Minibinder substitutions against an ArsR family transcriptional regulator

A loop asparagine, offering both its side chain and its backbone for hydrogen bonds, marks the edge of a largely hydrophobic site on the target, an ArsR family transcriptional regulator. The binder is a 63-residue pair of helices. All structures and binding effects here are computed, so however reasonable they look, none has been measured.

Target sequence: MKGTPIMNQKELEHDEIKILQETLLAEDEYTDLSMLFKMFADPTRLRIFTILSHQTVCVDDLAEILGMTQSAVSHQLASLRKMNLVRSSKVGKNAYYQLADSHVMQIFSQALDHVKE

Starting binder: SKMIRWLISLLKTMVGFLKSAIERIKAYGPDMSEEEKRELIRQYRRMIRALQKMIERLERLLQ

Predicted starting complex, target first:
């Protein structure tokens, strides 16, 4: 039985360093990508997306389901609406929320399927 | 290369989201000033360009 090979620990040659440097995006592009991923990378937001992927929900019911205050949920939903991750409609006195479009659902589903593998 | 294909698919879906969001902001940015709309659209366009560069590089790894 051969064990796991030990990775080569020698220092990279100068030309190898230059090649790797050229594979990088610009620093501001990584900043933009990081900001994009942070739009999704929050446990509370992911729980909201899970519920909204099943049906349209008002704030009161969402707060009850999540075990959160209505104020905390409303604050999260306001942020998500400004980022265009959710949209709202008014029915009577209540605001109802849903995922903004099918891409939000697809992003969540693709990530969830990968985690469950 | 299943992971590379999965990542490319995810990034393409994110591009689709950003393009759709830009169109919604243009049409119905209900809680934003015109200045805030322009800044968010600019930010999302930068994100699209960065994603497209990443996708292009990942696609080359499959060749």
């Amino acid at each position: 039985m051969k064990g796991t090979p030990i990775m080569n620990q020698k220092e990279l040659e100068h030309d190898e360093i230059k090649i790797l440097q050229e594979t990088l995006l610009a620093e501001d592009e990584y900043t933009d990508l990081s900001m994009l991923f942070k739009m999704f990378a929050d446990p509370t937001r992911l729980r909201i997306f899970t519920i909204l992927s099943h049906q349209t929900v008002c704030v009161d019911d969402l707060a009850e389901i999540l075990g959160m205050t209505q104020s905390a949920v409303s604050h999260q939903l306001a942020s998500l609406r400004k980022m265009n991750l959710v949209r709202s409609s008014k029915v009577g006195k209540n605001a109802y929320y849903q995922l903004a479009d099918s891409h939000v659902m697809q992003i969540f589903s693709q990530a969830l399927d990968h985690v469950k593998e | 290369s299943k992971m590379i294909r999965w990542l490319i698919s995810l990034l393409k879906t994110m591009v689709g989201f950003l393009k759709s969001a830009i169109e919604r902001i243009k049409a119905y940015g209900p809680d934003m000033s015109e200045e805030e709309k322009r800044e968010l659209i600019r930010q999302y366009r930068r994100m699209i360009r960065a994603l497209q560069k990443m996708i292009e590089r990942l696609e080359r790894l499959l060749q």

Binder helix 1 runs from target H114 past Q110 and I107 to that asparagine, N84. Helix 2 crosses target M39, L36 and L33 toward E29 and L25. Each step substitutes binder residues in the parent, the best design so far.

Step 1. L7→F, T13→S, P30→A and M54→L enter together. T13 touches target H103, Q106, I107 and Q110, M54 grazes target L25, Y30 and L33, and the others lack steady contacts. The set is predicted to be advantageous and becomes the parent. S13 keeps only the hydrogen bond to target Q110, L54 rests on target L25, and F7 brushes target F37. Better hydrophobic fit may contribute, but no single substitution can be credited.

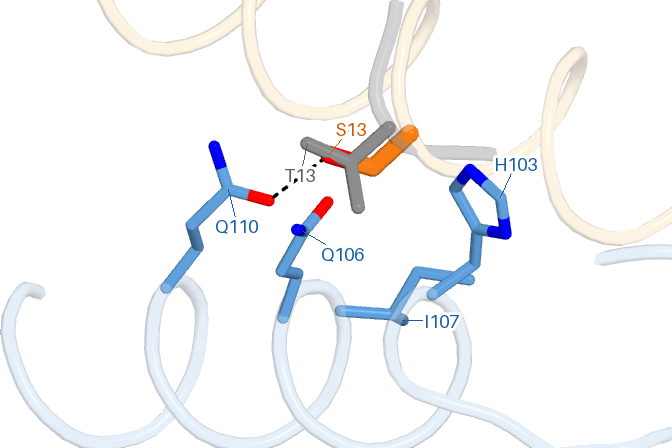
T13→S, with the old side chain gray, the new one orange, and target H103, Q106, I107 and Q110 blue. These views use one predicted model apiece and draw its polar contacts as dashes; the description keeps to bonds found in a majority of the models.

Step 2. Y28→E replaces a helix 1 residue with no lasting target contact. It is predicted to be tolerated, and the parent stays. E28 also makes no contact, which probably explains the indifference, although binder R24 loses some contact with target N84.

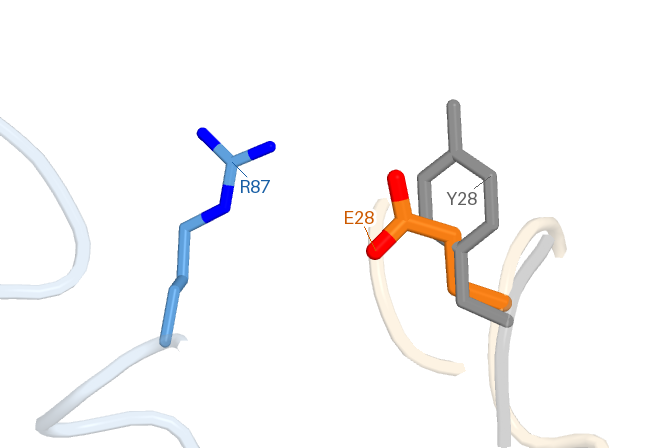
Y28→E, shown with target R87.

Step 3. A21→T and I25→E change residues beside target N84. With them come M47→V, where methionine lies against target D32, M35 and L36, and K53→N, where lysine touches target L25 and pairs with E29. A large loss is predicted. T21 hydrogen-bonds to target N84, but binder R24 loses its bonds to that residue's backbone and to target D101. V47 misses target M35, and N53 trades the salt bridge for a hydrogen bond. Either helix could be responsible.

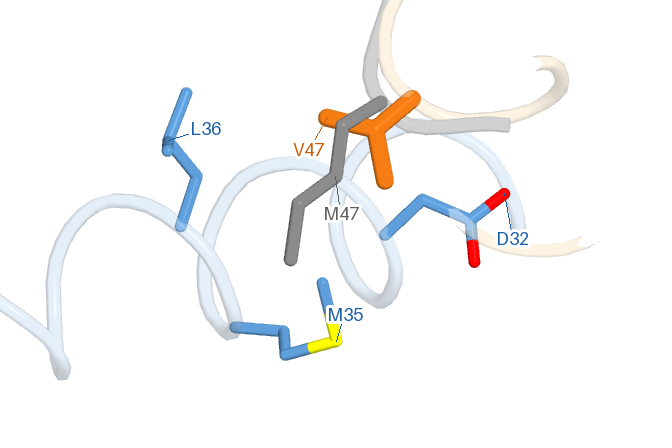
M47→V beside target D32, M35 and L36.

Step 4. The substitutions are L10→K, G16→L, L18→M and M47→F. L10 contacts target I107 and Q110, G16 skims target H103, L18 meets target L36, and M47 spans target D32, M35 and L36. The combination is predicted to be severely damaging. The variant cannot be placed reliably, so its contacts are unknown. A charge on a hydrophobic surface and crowding by larger side chains are both possible causes.

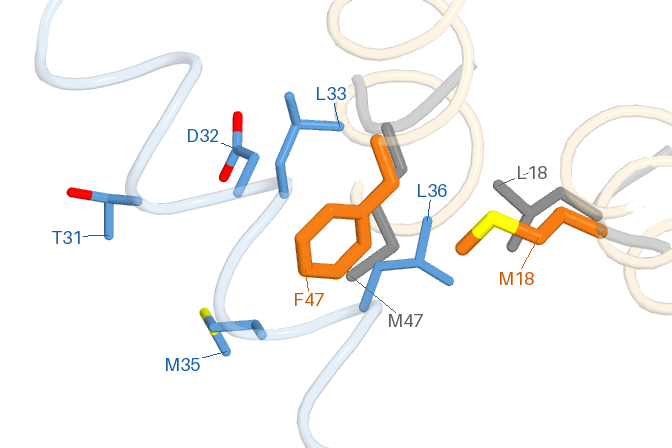
M47→F and L18→M, overlaid on the parent's pose, with target D32, L33, M35 and L36.

Step 5. Q43→W enlarges a helix 2 residue that just reaches target M35. The result is a large predicted loss. W43 settles against M35, while binder Y44 leaves target M39 and binder R24 loses contacts with target N84. The bulky ring may gain its contact by disturbing others.

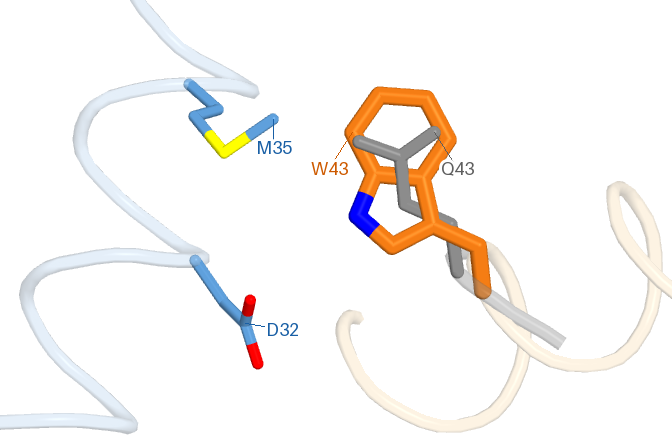
Q43→W with target D32 and M35.

Step 6. M3→E, I25→P, D31→E and A50→N are combined. M3 lies on target H114, I25 grazes target N84, loop residue D31 pairs with target R81, and A50 sits against target E29 and L33. This is predicted to be strongly damaging. E31 keeps the salt bridge and N50 hydrogen-bonds to target D32, but E3 and P25 make no steady contact, and binder R24 loses its hydrogen bonds to N84. Proline may distort helix 1, though its effect is not isolated.

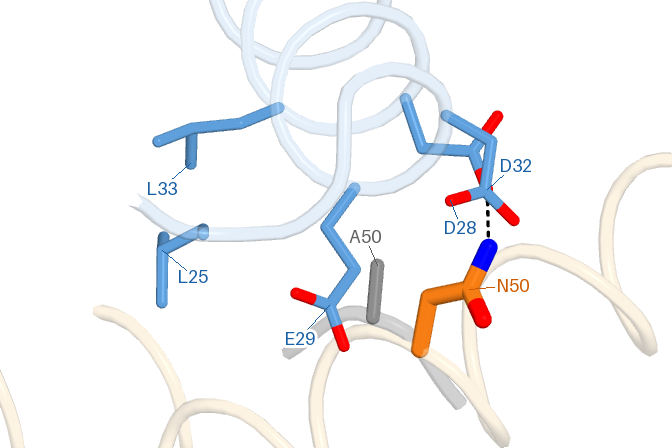
A50→N near target E29, D32 and L33.

Step 7. S13→K and G16→A alter helix 1 where it meets target Q110 and H103, while K53→R and L54→W alter helix 2 at target E29 and L25. A loss is predicted. The larger residues add packing: K13 on target Q106, A16 on H103, R53 on E29, and W54 on target L33 and F37. Binder A21 and R24, however, give up contacts with target N84, which may outweigh the additions.

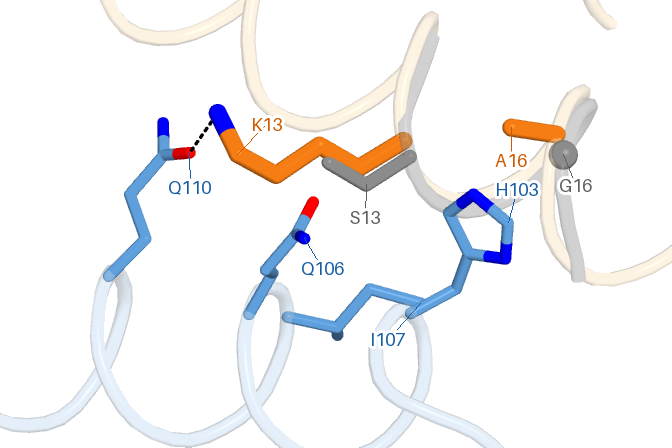
S13→K and G16→A along target H103, Q106, I107 and Q110.

Step 8. S9→N changes a helix 1 residue that hydrogen-bonds to target Q110. The prediction is essentially unchanged, and the parent is kept. N9 bonds to Q110 through its own backbone, suggesting that the serine hydroxyl is dispensable.

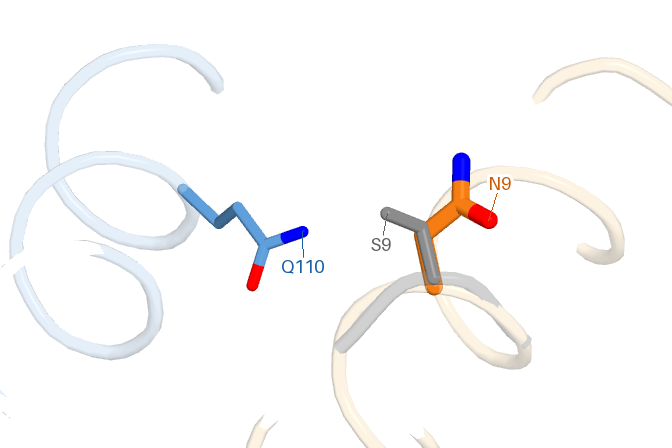
S9→N next to target Q110.

Step 9. S13→H, R46→V, L51→Y and L54→M come together. S13 bonds to target Q110, R46 pairs with target D32, L51 lies on target L33 and L36, and L54 meets target L25. The predicted loss is large. No dependable arrangement of the complex emerges, so contacts cannot explain it. Tyrosine may be too bulky at position 51.

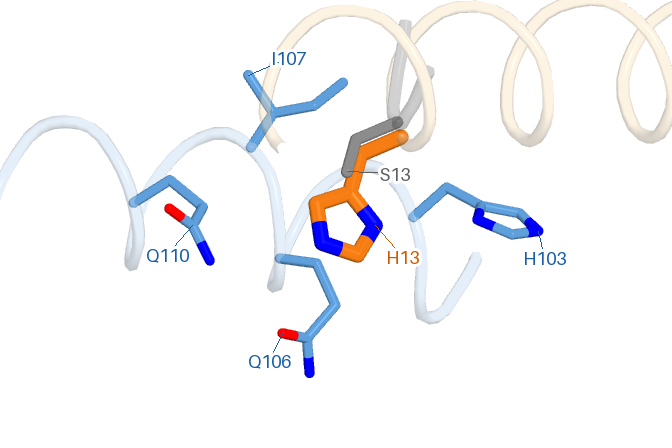
S13→H with target H103, Q106, I107 and Q110.

Step 10. L51→A shortens the helix 2 side chain lying on target L33 and L36. It brings a predicted gain, and this variant becomes the parent. A51 only brushes those leucines, but binder F7 and L11 now press against target F37, and binder F17 regains target H103. Binder R24 and M47 give up some packing. Removing bulk plausibly lets helix 1 seat more closely.

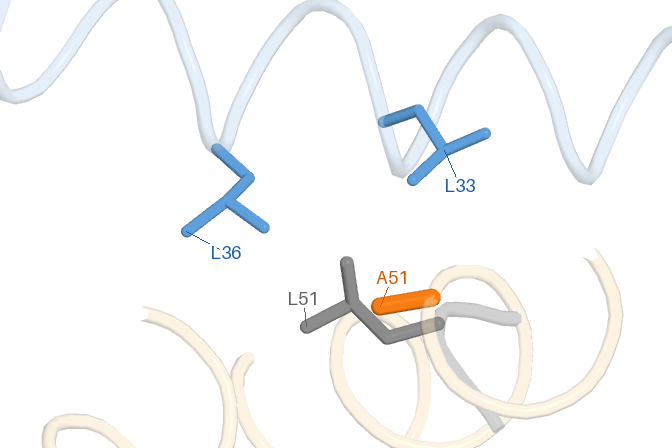
L51→A facing target L33 and L36.

Step 11. This step makes L11→N, G16→N, F17→H and L40→N. F17 nests among target M39, F40, N84, L85, H103 and V104, and L11 contacts target F37. G16 and L40 lightly touch target H103 and K82, respectively. The set is predicted to be highly damaging. H17 hydrogen-bonds to target D101 but loses much of the phenylalanine's packing, N11 only grazes target L33 and F37, and N16 leans on H103. Lost hydrophobic contact is a likely cause, possibly shared among the substitutions.

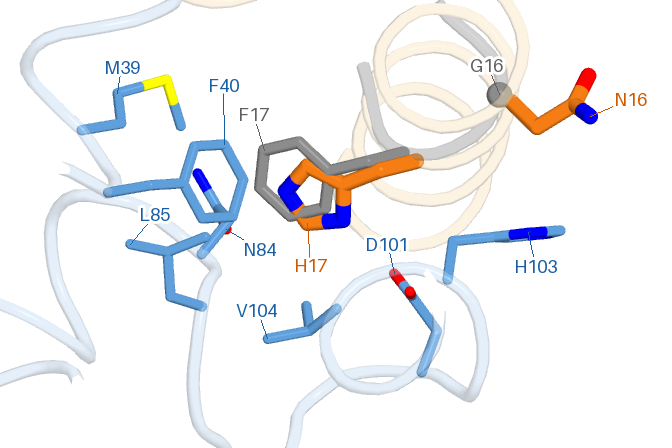
F17→H and G16→N among target M39, F40, N84, L85, D101, H103 and V104.

Step 12. M3→Y, G16→H, A50→E and L54→V span both helices. M3 contacts target H114, G16 skims target H103, A50 faces target E29 and L33, and L54 rests on target L25. A large predicted loss follows. Y3 and H16 lie against the target histidines, but V54 scarcely reaches L25, and E50 sits close to the acidic target residues E29 and D32. Charge repulsion probably contributes.

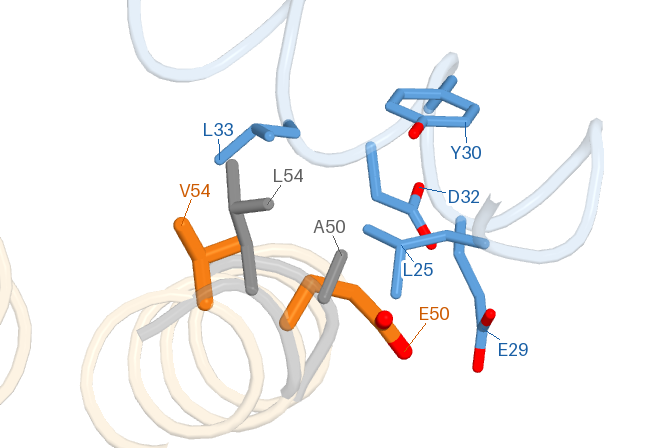
A50→E and L54→V with target L25, E29, D32 and L33.

Step 13. Q43→M replaces the glutamine that grazes target M35. The substitution is predicted to be tolerated, without displacing the parent. M43 packs against M35 and leaves other contacts intact. A flexible chain seems to fit where tryptophan does not, but the extra packing offers no evident benefit.

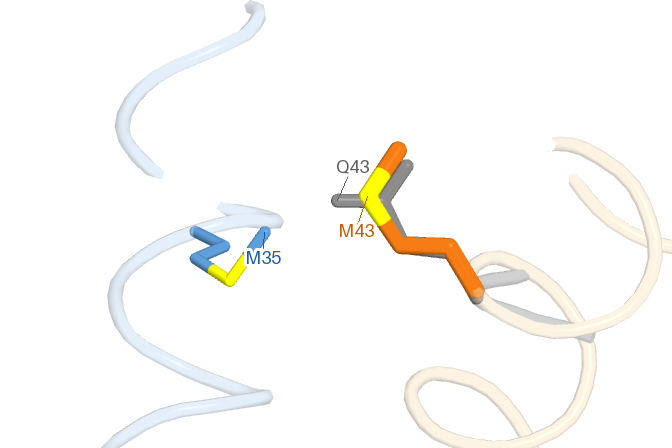
Q43→M beside target M35.

Step 14. R46→L removes a helix 2 salt bridge to target D32. The predicted effect is neutral, so the parent stands. L46 hardly meets D32, while binder R24 regains packing on target N84. The salt bridge may be worth little because water competes for both charges.

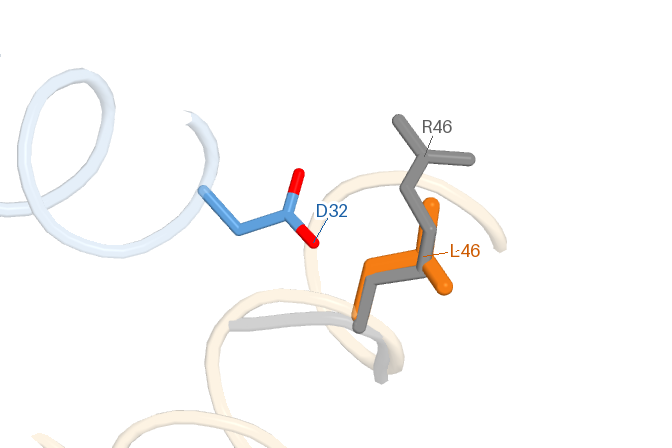
R46→L opposite target D32.

Step 15. M14→F, A21→T, A50→W and R57→K are made at once. M14 sits among target L36, F37, F40 and I107, A21 grazes target N84, and A50 meets target E29 and L33. R57 hydrogen-bonds to the backbone of target E22 and L24. The prediction is a large loss. With no trustworthy placement of the binder, the cause stays open, although aromatic rings at positions 14 and 50 could overfill the interface.

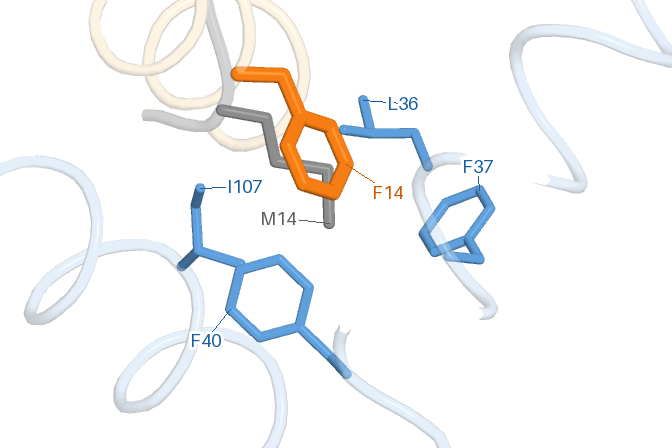
M14→F among target L36, F37, F40 and I107.

Step 16. L10→T changes the helix 1 leucine resting on target I107. It is predicted to be damaging. T10 loses I107 and only brushes target Q110, while binder S13 picks up contact with I107. Threonine is probably too short and polar to cover this surface.

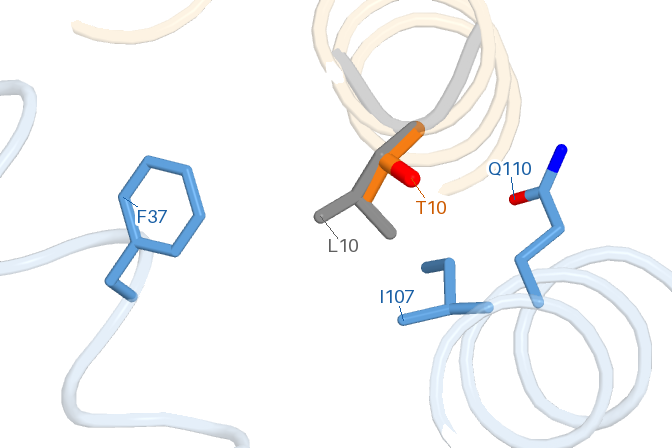
L10→T with target F37, I107 and Q110.

Step 17. A21→Y puts a ring where alanine lightly touches target N84. The outcome is a predicted loss. Y21 contacts target M39, M83 and N84 and hydrogen-bonds to the backbone of target K82. Meanwhile, binder R24 loses its bond to the N84 backbone, F17 leaves target H103, and the S9 backbone releases target Q110. The ring appears to shift helix 1.

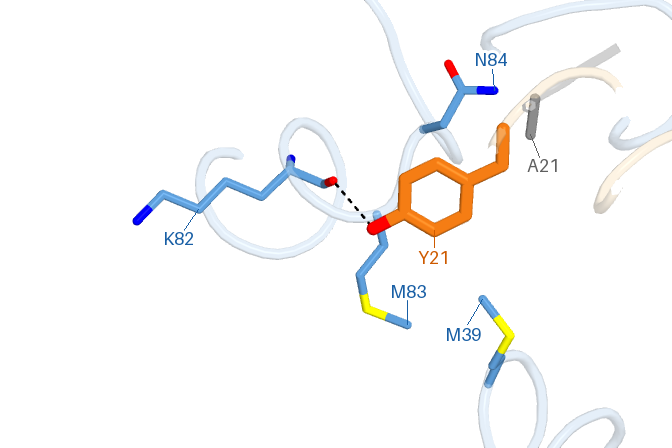
A21→Y near target M39, K82, M83 and N84.

The best design is the step 10 variant, carrying L7→F, T13→S, P30→A, L51→A and M54→L. It shows a large predicted gain over the start, and its interface is modelled with confidence.

Final binder: SKMIRWFISLLKSMVGFLKSAIERIKAYGADMSEEEKRELIRQYRRMIRAAQKLIERLERLLQ

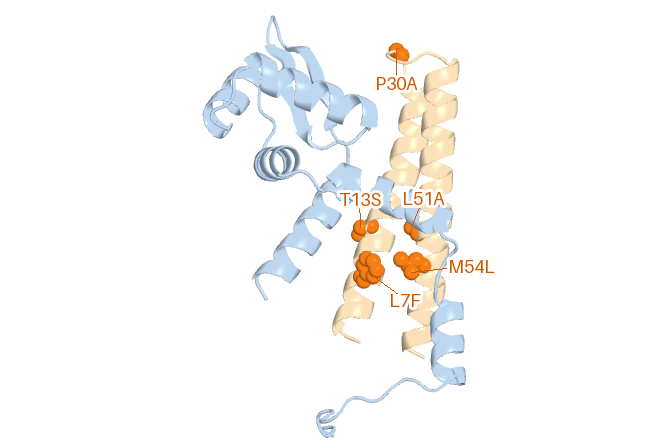
The final complex, with the target pale blue, the binder pale orange, and side chains that differ from the start as orange spheres.

The predictions favor a hydrophobic face on binder helix 1: leucine at 10 against target I107, F7 and L11 against target F37, and M14, F17 and L18 over the central patch. Of these, only position 10 is tested alone. Binder R24 ties this helix to target N84 and D101, and its bonds weaken in several losing variants, though also in a tolerated one. Alanine is preferred to tyrosine at 21 and to leucine at 51, apparently because it leaves room for the helices to seat.

On helix 2, the favored design keeps Y44 and M47 on target M39, a small A50, L54 on target L25, K53 paired with target E29, and R57 bonded to the target backbone. Binder positions 9, 28 and 46 allow some variation, and 43 accepts methionine. The predictions argue against large rings at 21 and 43 and a short polar residue at 10. Less directly, combined substitutions warn against polar residues at 11 and 17, proline within helix 1, and negative charge near target E29 and D32.